# Side-chain replacements in a minibinder against a poly(A) polymerase

The starting design was a 68-residue minibinder that laid two helices against a poly(A) polymerase from Eubacteriales. The target sequence may represent a single domain of that enzyme.

Target sequence: MTLENISNIDGLFAVINQCTGNVELISDEGDCINLKSRLAQYMTVAGAFSDGYIRSLRLRVEKDEDKVRIFDFILSGEAEK

Starting binder sequence: NNLSKAERKERFKKKSKVLIEELTEAHKAELDEAAKSDVDLTEEVKARRTRDFREEAEYIARVLDQIV

All structures and binding effects described here came from computation, and none was measured.

The binder's first helix ran along the target's Tyr42, Met43, Gly47 and Ala48 and reached a polar loop bearing Ser50, Asp51 and Arg55. Its second helix covered helical residues from Leu39 to Phe49, along with the strand residues Leu25, Ser27, Asp31, Cys32 and Ile33. Each candidate carried one replacement in the binder and was compared with the best design so far.

## Candidate 1: p.Ile60Gln

Ile60, in the binder's second helix, packed against the target's Ile33, Leu39, Ala40 and Met43. With glutamine in its place, computed binding went up, and this candidate became the best design so far.

Gln60 gave up Met43 but kept the other partners. Elsewhere, binder Glu30 formed a salt bridge with target Arg38, and binder Leu19 traded target Tyr42 for Ala46. Glutamine can pack through its methylene groups while leaving its amide near water, which may have suited this site, although the gain could also have come from the surrounding adjustments.

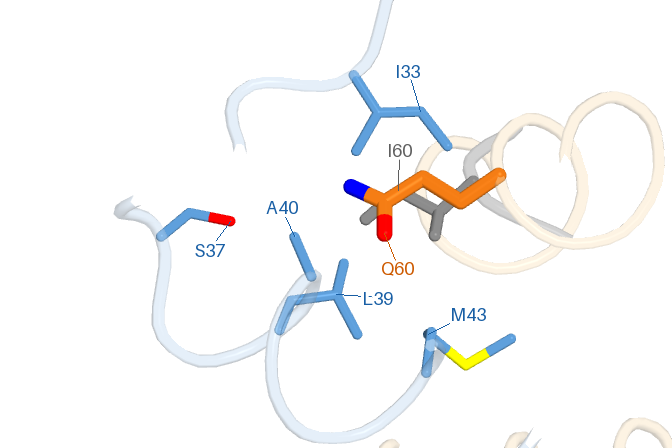
The p.Ile60Gln replacement beside Ile33, Leu39, Ala40 and Met43, with the old side chain gray, the new one orange and target residues blue. Throughout, dashed lines are the polar contacts of just the one model drawn; the text counts only contacts that most of the models share.

## Candidate 2: p.Ala57Leu

Leucine replaced the binder's Ala57, whose methyl group rested on target Leu39 from the second helix. The candidate ranked far lower.

Leu57 still touched Leu39, but the binder shifted, and its Arg8 and Phe12 changed partners. The larger side chain probably could not fit without displacing the helix.

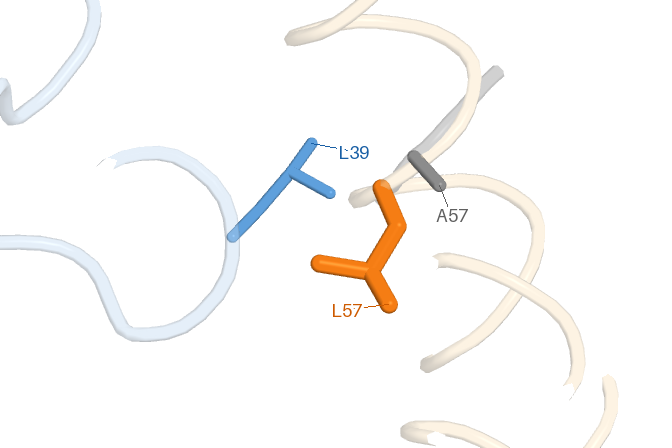
The p.Ala57Leu replacement next to target Leu39.

## Candidate 3: p.Phe12Leu

In the first helix, binder Phe12 lay over the target's Gly47 and Ala48. Exchanging it for leucine brought computed binding down.

Leu12 reached only Ala48, and binder Lys15 also lost its hold on Gly47. Glycine and alanine leave a shallow surface, which a broad ring probably covered better than a shorter, branched side chain.

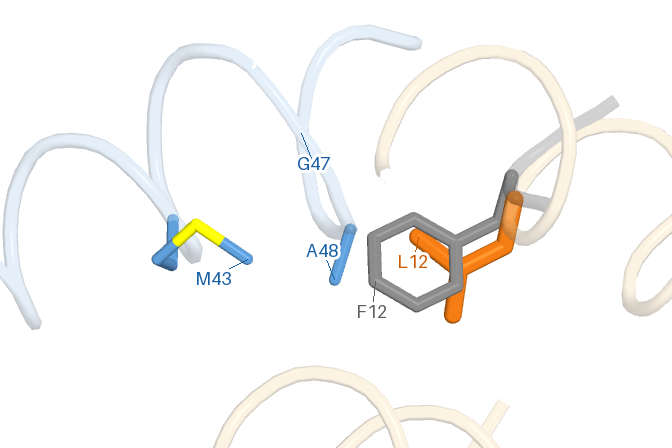
The p.Phe12Leu replacement with target Met43, Gly47 and Ala48.

## Candidate 4: p.Ala57Pro

Binder Ala57, in contact with target Leu39, was changed to proline. Computed binding went down sharply.

The prediction gave no reliable placement for the binder. Proline lacks the backbone amide hydrogen needed within a helix, so it may have distorted the second helix despite its modest size.

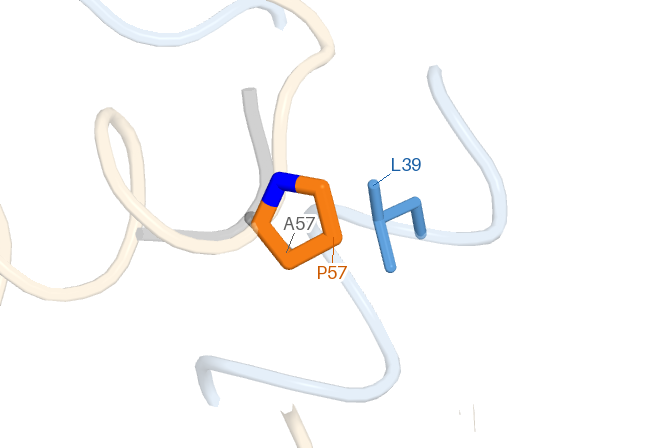
The p.Ala57Pro replacement and target Leu39.

## Candidate 5: p.Leu23Lys

Lysine was substituted for Leu23, a first-helix binder residue that leaned on target Tyr42. This design ranked lower than the best so far.

Lys23 still met the ring, but binder Leu19 moved onto Tyr42 and away from Met43 and Ala46. A flexible, charged side chain probably supported this hydrophobic patch less well than leucine.

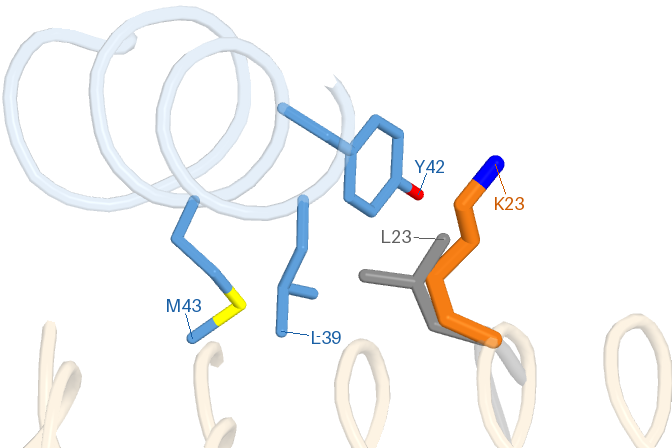
The p.Leu23Lys replacement near target Leu39, Tyr42 and Met43.

## Candidate 6: p.Ala61Leu

The binder's Ala61, in the second helix, only grazed target Met43. When it became leucine, computed binding went down by a large margin.

Leu61 did pack against Met43, but binder Ile20 lost that same partner, and binder Leu64 lost target Thr44. The added bulk apparently crowded its neighbors, showing how a new contact can come at the expense of existing ones.

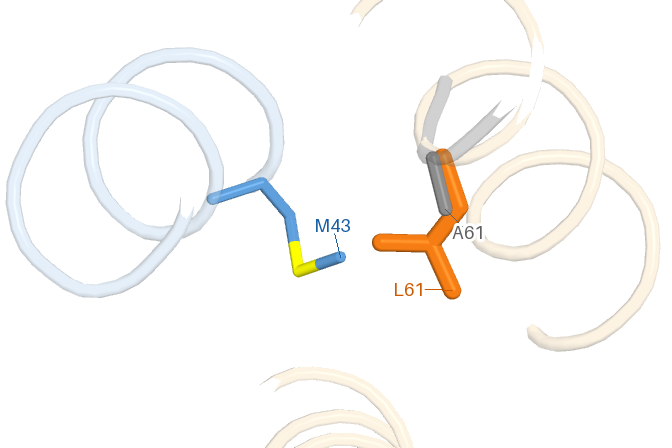
The p.Ala61Leu replacement beside target Met43.

## Candidate 7: p.Ala57Phe

Phenylalanine took the place of binder Ala57 against target Leu39. The result was a much lower rank.

The ring touched Leu39, but the binder moved as it had with leucine: its Arg8 left target Arg55, and its Phe12 left Gly47 for Met43 and Phe49. Together, the replacements at position 57 suggested a need for a residue both small and comfortable in a helix.

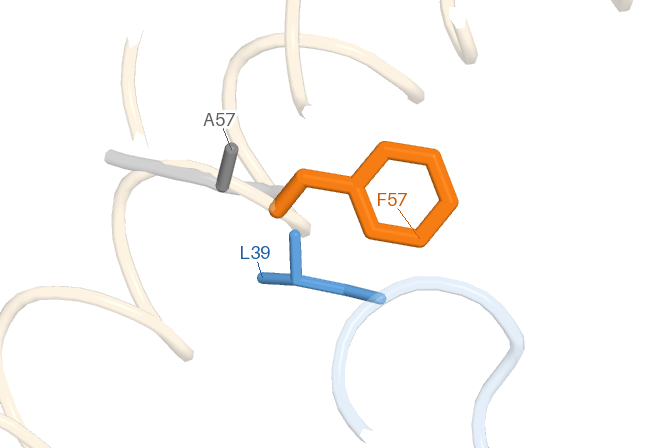
The p.Ala57Phe replacement next to target Leu39.

## Candidate 8: p.Leu64Ile

Leu64, in the binder's second helix, nestled among the target's Ile33, Met43, Thr44 and Ala48. Its isomer isoleucine sent computed binding steeply down.

Ile64 no longer reached Ala48. Binder Ile67 also parted from target Phe49, and the salt bridge to Arg38 disappeared. Isoleucine branches closer to the backbone than leucine, so the likely problem was shape, as size and hydrophobicity hardly changed.

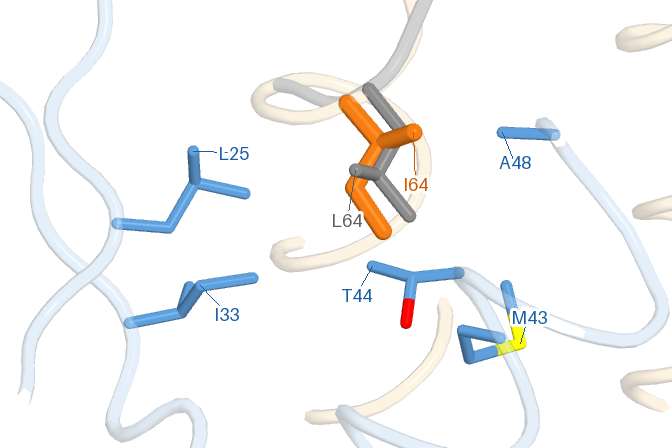
The p.Leu64Ile replacement among target Ile33, Met43, Thr44 and Ala48.

## Candidate 9: p.Ala61Asn

Asparagine replaced binder Ala61, at the fringe of target Met43. The candidate ranked lower.

Asn61 made similarly marginal contact, and the only loss was between binder Lys15 and target Gly47. The contacts explained little here. Asparagine is both larger than alanine and less favorable in helices, and either property may have mattered.

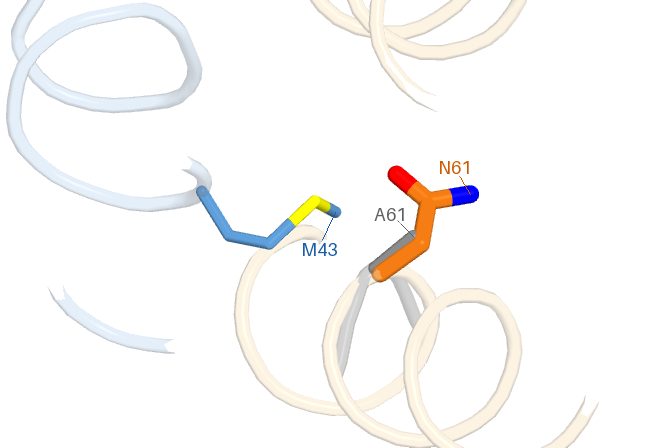
The p.Ala61Asn replacement beside target Met43.

## Candidate 10: p.Leu19Lys

From the first helix, binder Leu19 covered the target's Met43 and Ala46. With lysine there, computed binding went down substantially.

Lys19 left both residues to pack against target Tyr42 and hydrogen-bond to it. That bond evidently did not compensate for uncovering a nonpolar surface.

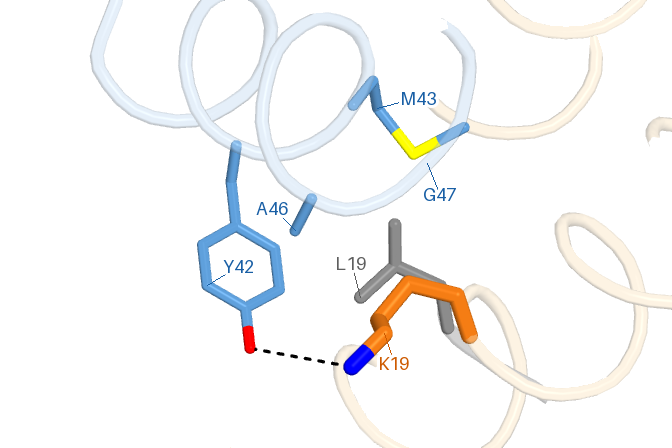
The p.Leu19Lys replacement with target Tyr42, Met43, Ala46 and Gly47.

## Candidate 11: p.Lys15Leu

Binder Lys15, also in the first helix, stretched across the target's Gly47 and Ser50. Changing it to leucine lowered the design's rank.

Leu15 retained Gly47 but not Ser50, which instead formed a hydrogen bond with binder Arg11. Binder Leu19 also lost target Met43. Lysine's long stem and polar tip probably fitted this boundary between helix and polar loop better.

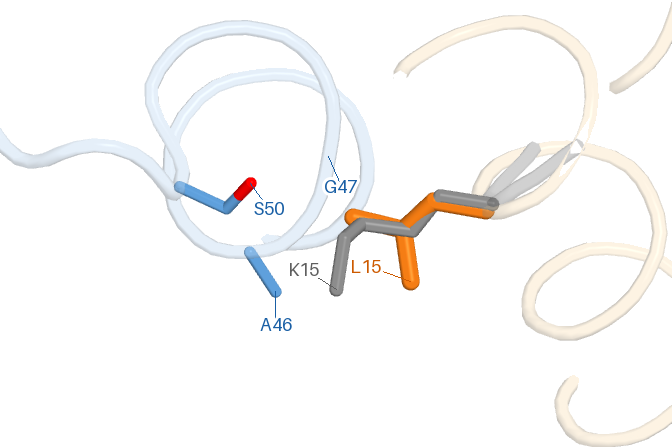
The p.Lys15Leu replacement near target Ala46, Gly47 and Ser50.

## Candidate 12: p.Arg8Tyr

Tyrosine replaced Arg8, an early first-helix residue of the binder that packed against target Arg55 despite their like charges. Computed binding went down markedly.

Tyr8 lost Arg55 and scarcely reached target Asp51, although binder Lys15 gained a salt bridge with that aspartate. Arginine side chains can stack, and such packing, perhaps helped by the nearby acid, may have outweighed the repulsion.

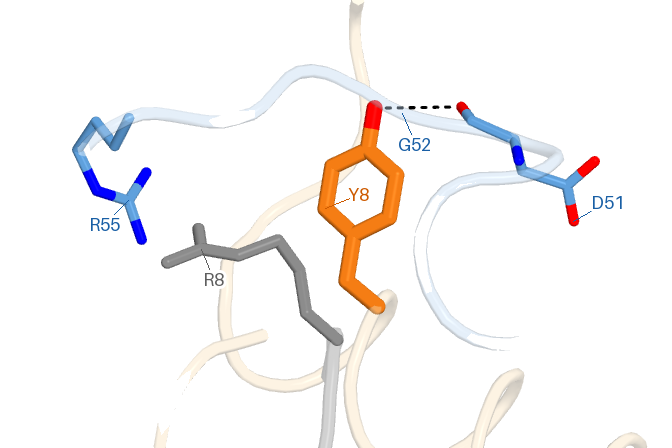
The p.Arg8Tyr replacement with target Asp51, Gly52 and Arg55.

## Candidate 13: p.Gln60Pro

The binder's Gln60, carried forward from the first candidate, touched target Ile33, Leu39 and Ala40. A proline at this position ranked far lower.

Pro60 kept only Ile33, while binder Phe53 lost target Leu39 and binder Tyr59 stopped packing on Asp31. Proline probably both lacked the necessary reach and disturbed the helix.

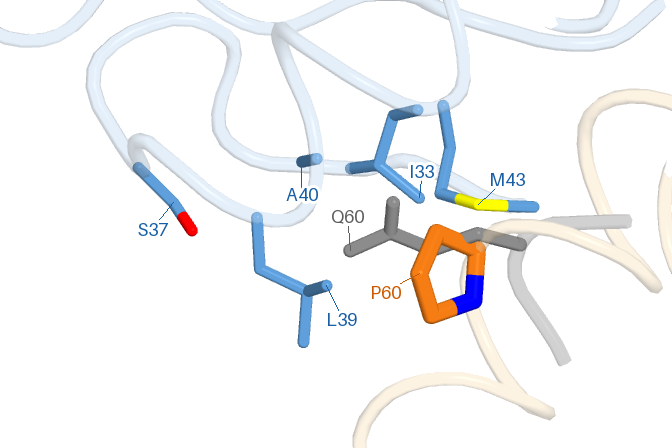
The p.Gln60Pro replacement beside target Ile33, Leu39, Ala40 and Met43.

## Candidate 14: p.Glu56His

Glu56, in the binder's second helix, lay against target Leu39 and was exchanged for histidine. Computed binding went down a long way.

His56 hardly met Leu39. Binder Tyr59 lost its hydrogen bond to the backbone of target Cys32, and the Arg38 salt bridge broke. A rigid ring may have been unable to reproduce the packing of glutamate's flexible stem.

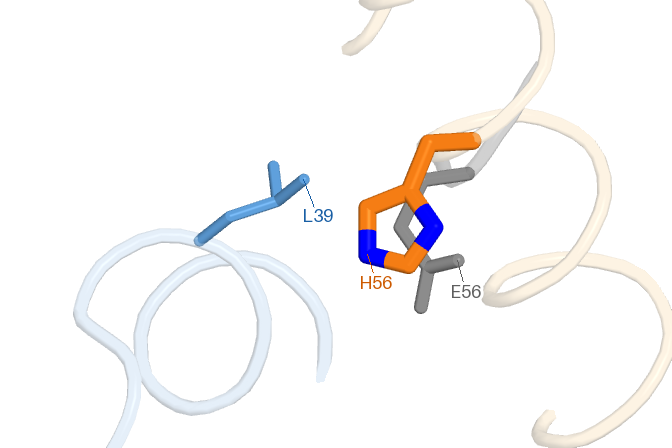
The p.Glu56His replacement next to target Leu39.

## Candidate 15: p.Ile67Phe

Near the end of the second helix, binder Ile67 contacted the target's Leu25 and Phe49. The phenylalanine version ranked higher and became the best design so far, retaining Gln60.

Phe67 kept both partners and extended to the target's strand residues Ser27 and Leu57. Binder Tyr59 also gained a hydrogen bond to target Asp31. The ring apparently filled a largely hydrophobic space that isoleucine had only partly occupied.

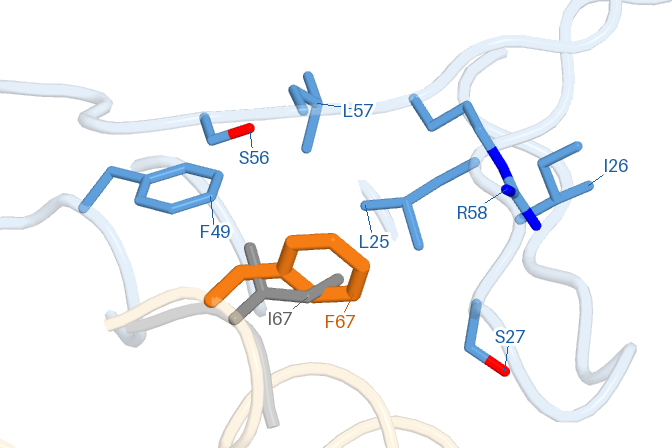
The p.Ile67Phe replacement among target Leu25, Ser27, Phe49 and Leu57.

## Candidate 16: p.Val63Ile

Isoleucine replaced Val63, a second-helix binder residue resting on target Asp31 and Ile33. Computed binding stayed about level, and the replacement was not carried forward.

Ile63 had the same partners, and binder Gln66 gained a hydrogen bond to target Glu29. The site seemed to tolerate an extra carbon without benefiting from it.

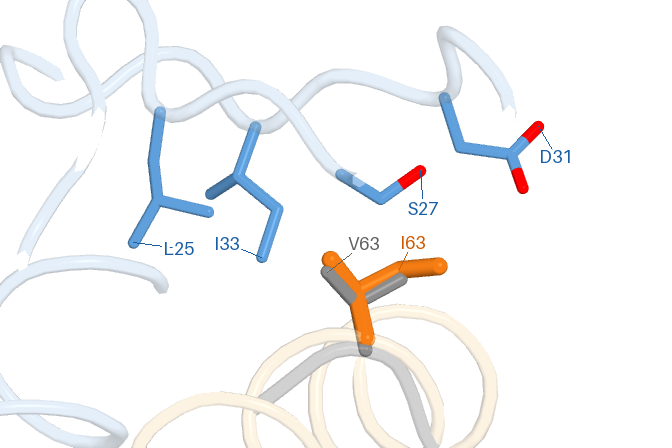
The p.Val63Ile replacement with target Asp31 and Ile33.

## Candidate 17: p.Tyr59Ala

From the second helix, binder Tyr59 packed against target Asp31 and hydrogen-bonded to both that residue and the backbone of Cys32. Trimmed to alanine, it gave a design that ranked far lower.

No dependable binding arrangement emerged. Tyrosine probably anchored the helix to the target's strand, though removing ring and hydroxyl together left their separate roles unresolved.

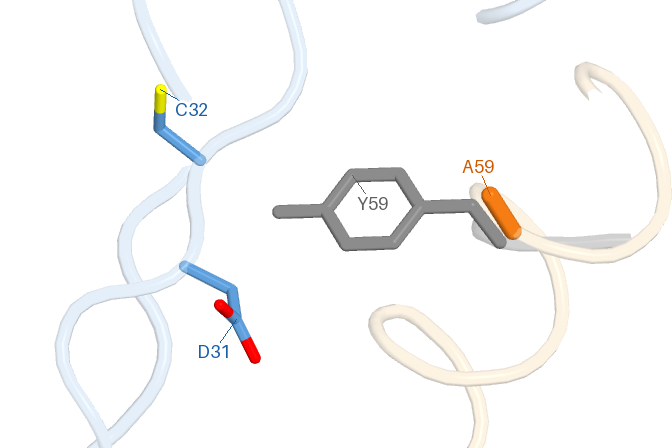
The p.Tyr59Ala replacement with target Asp31 and Cys32.

## The resulting design

Candidate 15, combining p.Ile60Gln and p.Ile67Phe, was the best overall. It ranked higher than the starting design, and its interface was predicted with confidence.

Final binder sequence: NNLSKAERKERFKKKSKVLIEELTEAHKAELDEAAKSDVDLTEEVKARRTRDFREEAEYQARVLDQFV

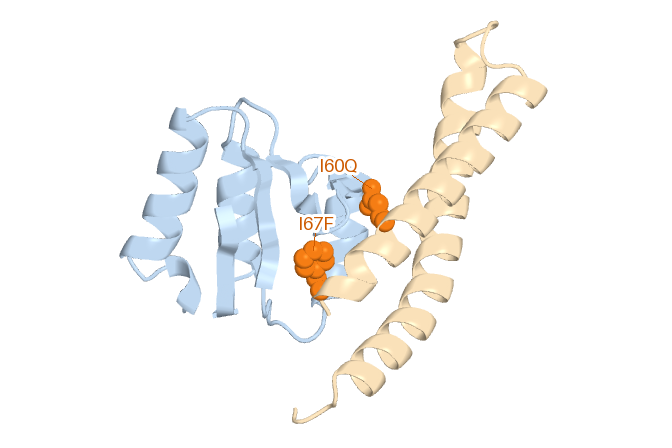
The whole final complex, with the target pale blue, the binder pale orange and the replaced side chains Gln60 and Phe67 as orange spheres.

## What the predictions favored against this target

On the binder's second helix, the predictions favored phenylalanine at 67 against the target's Leu25, Phe49 and Leu57, leucine at 64 reaching Ala48, and tyrosine at 59 bonding to Asp31 and Cys32. Glutamine at 60 and glutamate at 56 suited the surface around target Leu39. Alanine was preferred at 57 and 61, while 63 accepted valine or isoleucine.

On the first helix, they favored an aromatic ring at 12 over the target's Gly47 and Ala48, and leucines at 19 and 23 over the patch formed by Tyr42, Met43 and Ala46. Long, basic side chains at 8 and 15 suited the polar loop.

The changes to avoid, by these predictions, were added bulk at 57 or 61, proline within the second helix, branching near the backbone at 64, positive charge at 19 or 23, and smaller side chains at 12 or 59. Extra bulk raised computed binding only at 67, where the target appeared to have room for it.